# Varying an antibody Fv against the bacterial ribonuclease VapC

VapC target sequence: MIVVVDASVALKWFLRWHPEEADADAAAAILEAVGDGRLQMLQPPHFIAEVAAVLTRVKPDGALQDLDDLGQVDWTVAESSAIYAQAATLAIRLRHHLFDTLYHATSLSTPGAMLVTADDAYFDKAVPEGRIVRLADFALTTE

Starting Fv, with heavy (HC) and light (LC) chains each numbered sequentially: VH: QVQLVQSGAEVKKPGASVKVSCKAFGYTFTYNRIHWVRQAPGQGLEWVGWISINKGNTNYAQKFQGRVTMTRDTSISTAYMELSRLRSDDTAVYYCARRGLIAPGLDIWGQGTMVTVSS VL: DIQMTQSPSSVSASVGDRVTIACRASESVYDYLNWYQQRPGKAPQLLIYAADNLESGVPSRFSGSGSGTDFTLTINSLQPEDFATYYCQQDYSQRLTFGGGTKLEIK

Modelled complex:
Amino acid sequence: MIVVVDASVALKWFLRWHPEEADADAAAAILEAVGDGRLQMLQPPHFIAEVAAVLTRVKPDGALQDLDDLGQVDWTVAESSAIYAQAATLAIRLRHHLFDTLYHATSLSTPGAMLVTADDAYFDKAVPEGRIVRLADFALTTE
Amino acid sequence: QVQLVQSGAEVKKPGASVKVSCKAFGYTFTYNRIHWVRQAPGQGLEWVGWISINKGNTNYAQKFQGRVTMTRDTSISTAYMELSRLRSDDTAVYYCARRGLIAPGLDIWGQGTMVTVSS
Amino acid sequence: DIQMTQSPSSVSASVGDRVTIACRASESVYDYLNWYQQRPGKAPQLLIYAADNLESGVPSRFSGSGSGTDFTLTINSLQPEDFATYYCQQDYSQRLTFGGGTKLEIK
């Protein structure tokens, strides 16, 4: 199965040691499934930069180590004028930031791909567009 | 069950090399680092280095640079540490330990491999 | 490399006592400090990660505190099974370093 994860999901990998971090186990399960080949990650090119932007603000003392750890994860990068055009269409239609809609457009560009997000505000706007699921509702079929 | 199982005890002469294996069970091996930590008899823990399993890159403690080589074989979920030009002060128990990508700390340890260097 | 200094090197205490072990880093490791317990003849076991988080299955009588350069492991109401050597270890640098250890002996 092909998944696109946005920064809201990936950040749970690095902020999880607070016991109150919501859905950290679900985010961890995605990473495990990528590692054993049950999932394949597909990402827009700005993914690392967005994660870094948050980590450098929220935990500047650990950001460099977390970015090195993120660099151990494999994903395919997808970039095309069609993806940017679709991201812009979503941003205009949904009145939402382009960097967030780029993840969704990336999932829409590849048959069978699904955006997994922990951003409920974006999900609520974008659910009619398809190819999006909340992290809390994401289920991995093992068969 | 999640565990690391190491190869058996070794007795070596000074100047020889030793290669210790560490086989992973019950978890996804790919995105973890395997650390090697040694403990001389009656002494504390000494970090030797790590290998990142997926990318194969390594980082070694300065005192082991040029003498240690860490490798892995992902098809059998096994990491290796080779230490060359052995000296009597390399006599120690050598542990492998997992550092997860998500959880900090070395959360799973192998049982240890005693390496004795004597003439 | 970041040097880790533990004190005391050993301590004797009675069952039920409160024991405190100190760990000091030569430069800030922020909250990237882990504690391990090693029982005689056994591999070390992770006890506390990221300064103050208990590893799964660790009794609540264990606690960690501190940040930056100064850290503390505390055992409330010491039990006979707590006879062990305790190590701190920084996980901030890619090159890990351990403290010298603190041997806890029960009177």

The structures here are computed, and every effect on binding is a prediction drawn from them, not a measurement.

## LC D to S at position 91

Changing D to S at position 91, in CDR-L3, is predicted to stabilize the complex. Both side chains only graze target Q65, and elsewhere HC T30 loses its hydrogen bond to target G35 while LC Y32 leaves target G62, so the contacts do not explain the gain. Because Q65 lies in an aspartate-rich stretch of VapC, removing a negative charge may ease repulsion. This variant becomes the working design.

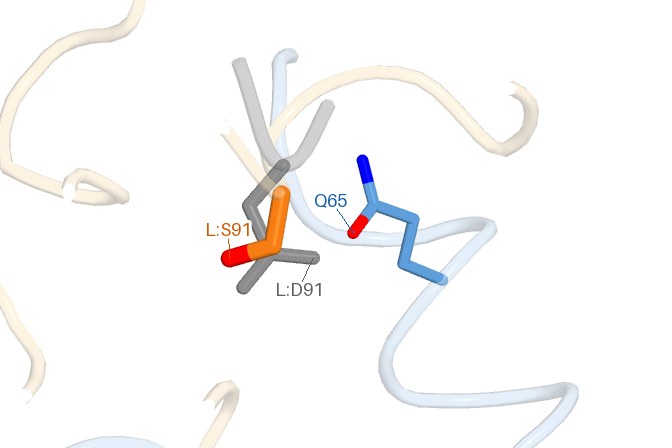
LC D to S at position 91 beside target Q65, with the old side chain gray, the new one orange and the target blue. Dashes in these pictures mark polar contacts in a single prediction; a bond that most other predictions lack is treated as absent in the text.

## HC G to L at position 100

In CDR-H3, G to L at position 100 is expected to help greatly. Neither residue keeps a steady contact with VapC. Elsewhere, HC T30 rests against target G35 and recovers its hydrogen bond, HC Y31 replaces HC L101 against target L31, and LC Y30 loses a hydrogen bond to target D61.

Glycine allows a backbone unusual freedom, so leucine may act indirectly by holding the loop in a useful shape. The mutation joins the working design.

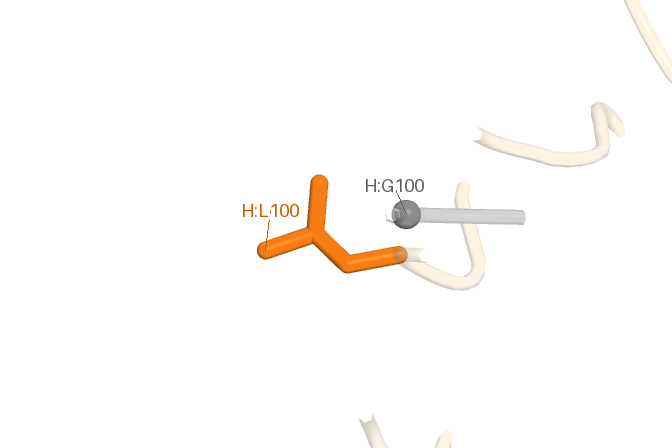
HC G to L at position 100, with no target residue near enough to be drawn.

## HC Y to Q at position 31

Y to Q at position 31, in CDR-H1, is predicted to destabilize the complex severely. Tyrosine lies against target L31, V34, G35, Q72 and V73 and hydrogen-bonds to the backbone of target D74. Glutamine retains only G35, and neighboring HC T30 loses its hold on that glycine.

A flexible polar amide is probably a poor substitute for a broad ring on this largely nonpolar patch. New LC contacts with target K59 and D61 do not compensate, and tyrosine stays.

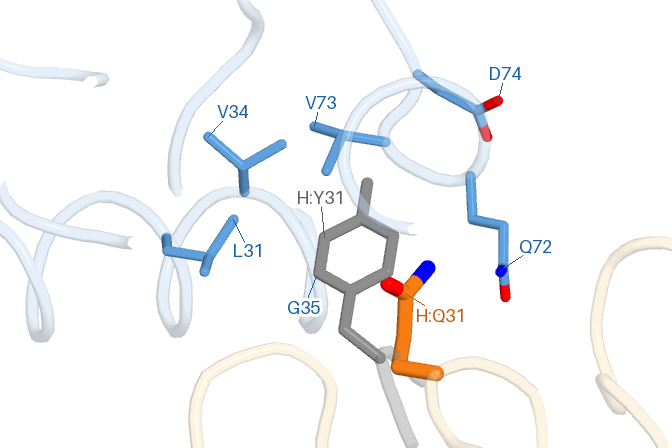
HC Y to Q at position 31, with target L31, V34, G35, Q72, V73 and D74.

## HC S to Q at position 52

Predicted stability is about the same with S to Q at position 52, in CDR-H2. Serine hydrogen-bonds to target Q72, whereas the longer glutamine simply leans on it, and HC N54 loses its bond to target D74. The new packing may offset those losses, or these particular bonds may contribute little. The working design keeps serine.

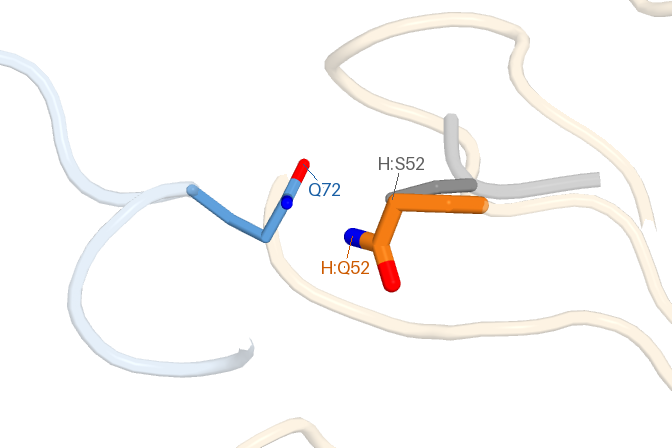
HC S to Q at position 52, next to target Q72.

## HC N to L at position 54

Also in CDR-H2, N to L at position 54 is expected to hurt badly. Asparagine hydrogen-bonds to the backbone of target Q72 and to target D74. Leucine only rests against D74, while HC Y31 loses touch with target Q72 and HC I102 with target A28.

The two side chains are similar in size, which points to chemistry as the cause: leucine covers polar groups without offering them a hydrogen-bond partner. The mutation is set aside.

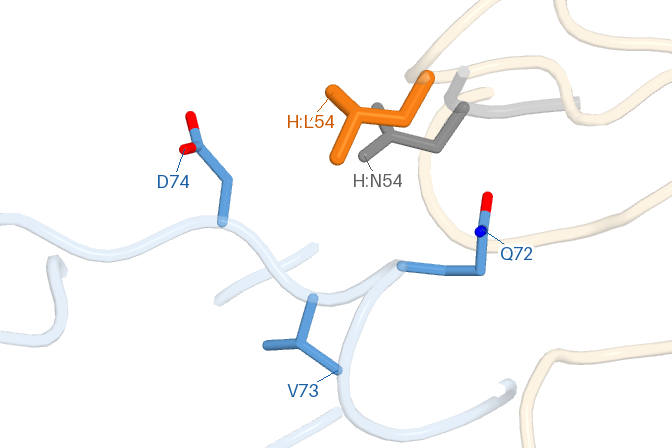
HC N to L at position 54, with target Q72, V73 and D74.

## HC I to F at position 102

I to F at position 102, in CDR-H3, is predicted to stabilize the complex. Isoleucine touches target W13, R16, A28 and L31. Phenylalanine keeps W13 and L31 and trades the others for target F14, D66, D69 and L70, while its backbone hydrogen-bonds to target W17 and D69.

The larger, flat ring seems to fit better among the aromatic and aliphatic side chains of these target helices. Elsewhere LC Y32 reaches target Q65, although HC R33 loses its salt bridge to target D69 and HC S52 its bond to target Q72. The working design takes on HC F102.

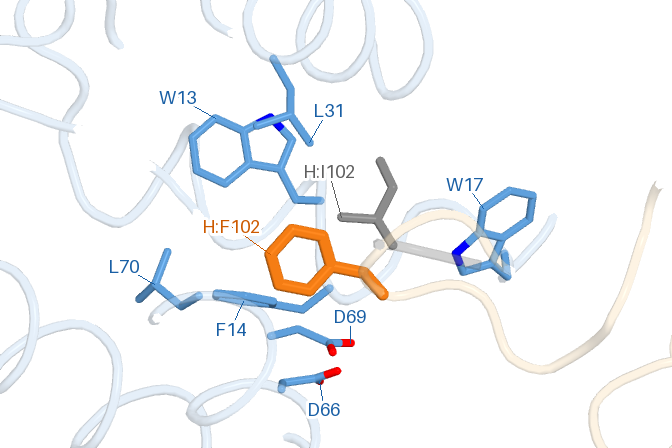
HC I to F at position 102, with target W13, F14, W17, L31, D66, D69 and L70.

## HC T to S at position 28

Trimming T to S at position 28, in CDR-H1, is expected neither to help nor to hurt. Threonine sits against target E32, G35 and D36. Serine keeps the E32 contact and hydrogen-bonds to D36, and the salt bridge from HC R33 to target D69 returns. Threonine's methyl group appears dispensable, but with no net gain the working design is unchanged.

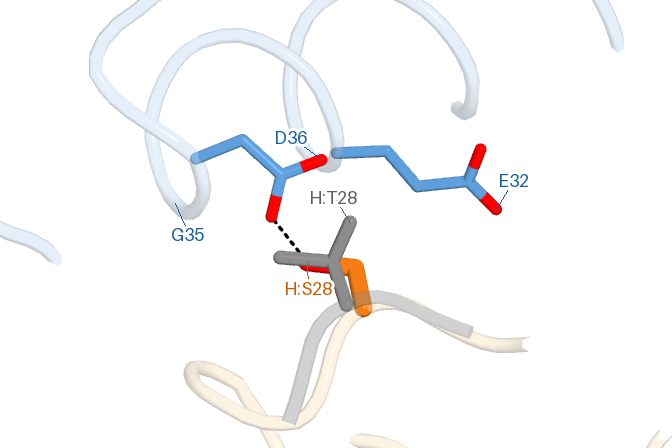
HC T to S at position 28, beside target E32, G35 and D36.

## LC Y to R at position 49

The framework mutation Y to R at position 49 leaves predicted stability essentially level. Tyrosine lies against target W17 and hydrogen-bonds to its backbone, whereas arginine keeps only the packing. Meanwhile HC L100 and L101 pick up contacts with target R16, and HC F102 with target V73, which may balance the lost bond. Tyrosine is retained.

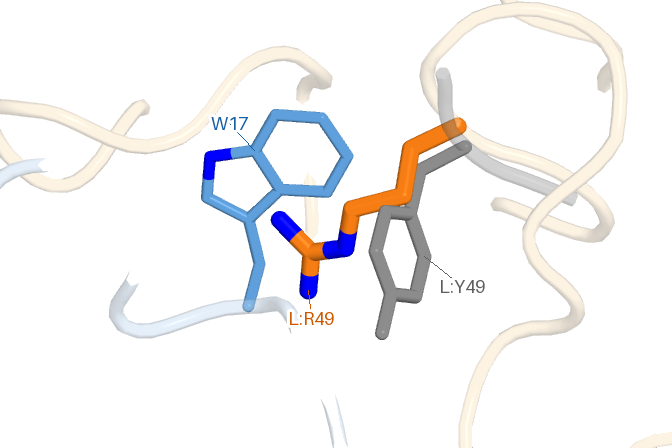
LC Y to R at position 49, next to target W17.

## HC F to Y at position 102

Adding a hydroxyl, through F to Y at position 102, is expected to hurt. Tyrosine still meets target W13 and L31, and now touches target R16 and hydrogen-bonds to target E32. However, it gives up phenylalanine's packing with target F14, D66, D69 and L70, along with the backbone hydrogen bonds.

Burying an unpaired hydroxyl is costly, so the ring may shift toward a polar partner at the expense of its fit. The working design keeps phenylalanine.

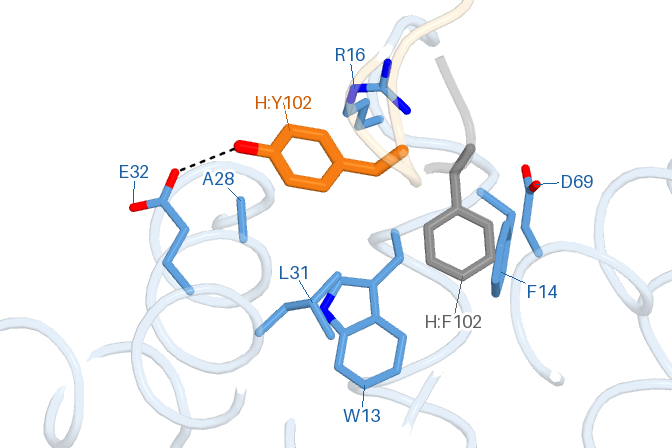
HC F to Y at position 102, with target W13, F14, R16, A28, L31, E32 and D69.

## HC F to P at position 102

The complex is predicted to be strongly destabilized by F to P at position 102. Of phenylalanine's partners, proline keeps only target W13 and F14, and the backbone bonds to target W17 and D69 disappear. HC N57 and LC Y32 also lose hydrogen bonds to VapC.

Proline is small, lacks a backbone NH and restricts loop geometry, so it probably both underfills the site and distorts CDR-H3. It is not carried forward.

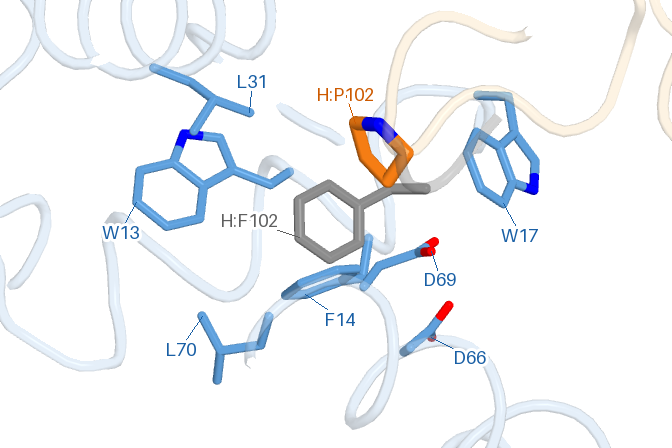
HC F to P at position 102, with target W13, F14, W17, L31, D66, D69 and L70.

## HC Y to F at position 31

Removing a hydroxyl, through Y to F at position 31, is expected to make little difference. Phenylalanine loses the hydrogen bond to the backbone of target D74 but preserves the packing with target L31, V34, G35, Q72 and V73. Read alongside the glutamine variant, this suggests that the ring supplies most of this position's value. Tyrosine remains in the working design.

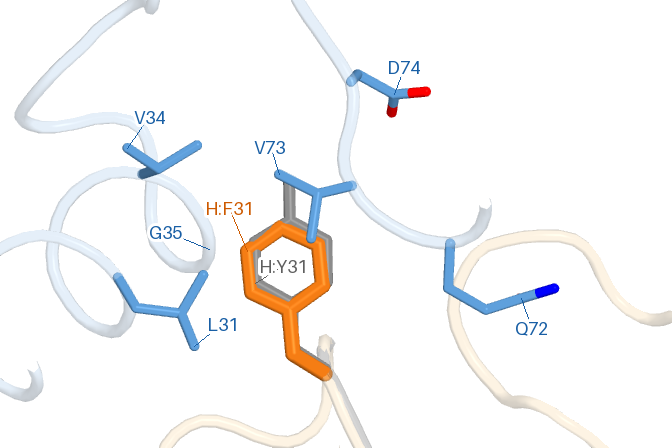
HC Y to F at position 31, with target L31, V34, G35, Q72, V73 and D74.

## HC P to Y at position 104

P to Y at position 104, in CDR-H3, is predicted to be roughly neutral. Either ring rests on target W17, and the bigger tyrosine finds no further steady partner. LC Y32 loses its packing with target D61 and its bond to the backbone of target G62, hinting that this part of the interface tolerates some rearrangement. Proline stays.

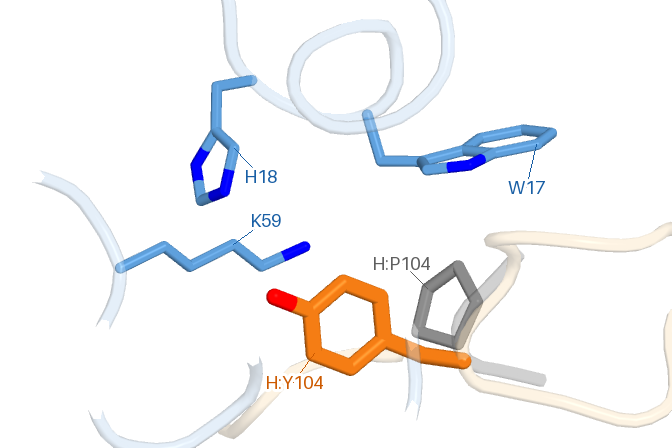
HC P to Y at position 104, with target W17, H18 and K59.

## LC S to G at position 91

No appreciable change in stability is predicted for S to G at position 91. Serine only brushes target Q65, while glycine hydrogen-bonds to it through its own backbone. That glycine does as well with no side chain fits the idea that the earlier gain comes from removing aspartate. The working design continues with serine.

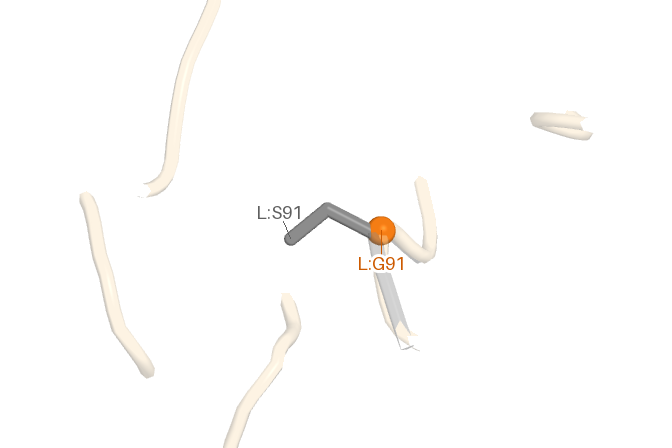
LC S to G at position 91, with no target residue near enough to be drawn.

## HC N to I at position 54

N to I at position 54 is predicted to destabilize the complex. Isoleucine touches target Q72 but cannot reproduce asparagine's hydrogen bonds to Q72 and D74. HC S52 gains a bond to Q72 as HC N57 loses one, and HC F102 slips off target D66.

The penalty is smaller than with leucine, for reasons the contacts leave unclear, but both results suggest that this spot needs a polar side chain. Asparagine is kept.

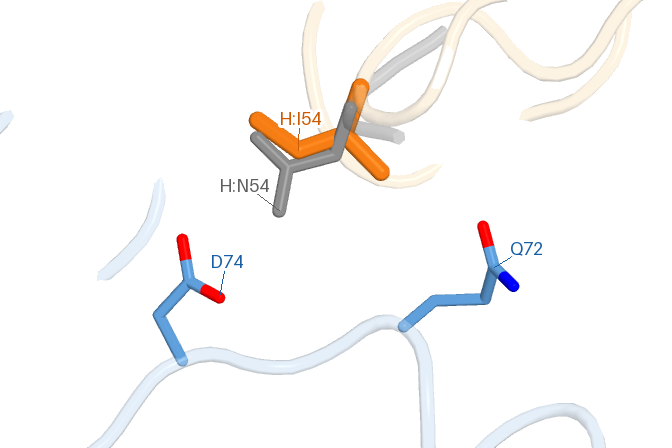
HC N to I at position 54, beside target Q72 and D74.

## HC T to A at position 30

In CDR-H1, T to A at position 30 is expected to leave binding much as it is. Alanine still touches target G35 but lacks the hydroxyl that bonds to its backbone. A new hydrogen bond from HC T28 to target D36 and a salt bridge from HC R33 to target D69 may make up the difference. The mutation is not adopted.

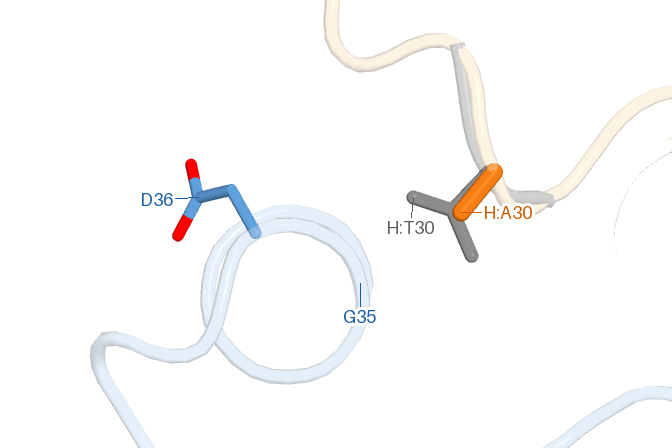
HC T to A at position 30, beside target G35 and D36.

## LC D to S at 91, HC G to L at 100 and HC I to F at 102 together

The best design in the series carries these three mutations. It is predicted to form a far more stable complex than the starting Fv, and its interface is modeled with confidence.

Its sequence: VH: QVQLVQSGAEVKKPGASVKVSCKAFGYTFTYNRIHWVRQAPGQGLEWVGWISINKGNTNYAQKFQGRVTMTRDTSISTAYMELSRLRSDDTAVYYCARRLLFAPGLDIWGQGTMVTVSS VL: DIQMTQSPSSVSASVGDRVTIACRASESVYDYLNWYQQRPGKAPQLLIYAADNLESGVPSRFSGSGSGTDFTLTINSLQPEDFATYYCQQSYSQRLTFGGGTKLEIK

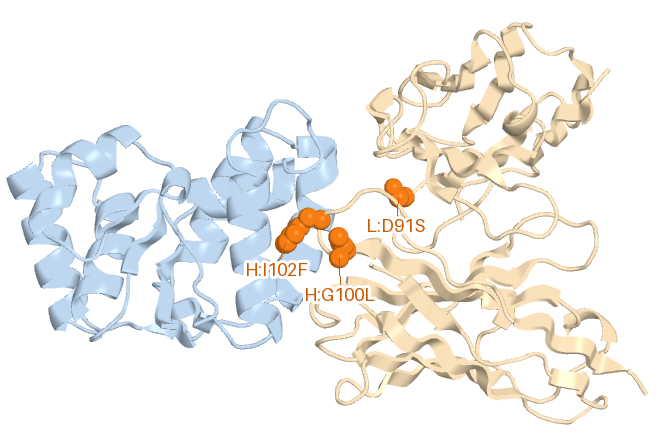
The whole final complex, with VapC pale blue, the Fv pale orange and the side chains that differ from the start as orange spheres.

## What VapC wants from a binder

The predictions favor aromatic rings at HC positions 102 and 31. Phenylalanine is the best residue tried at 102, where it sits among target W13, F14, L31 and L70. Either tyrosine or phenylalanine serves at 31, over target L31, V34 and V73. HC position 54 favors asparagine, which can hydrogen-bond to target Q72 and D74. Around these anchors, HC R33, R99 and K55 pair with target D68, D69 and D74 respectively, although no variant tests them directly.

Away from close contact, the models prefer leucine over glycine at HC 100 and a small, uncharged residue at LC 91. HC positions 28, 30, 52 and 104 and LC position 49 tolerate the substitutions tried. The predictions argue against tyrosine and especially proline at HC 102, glutamine at HC 31, aliphatic side chains at HC 54, and aspartate at LC 91 near this acidic face of VapC.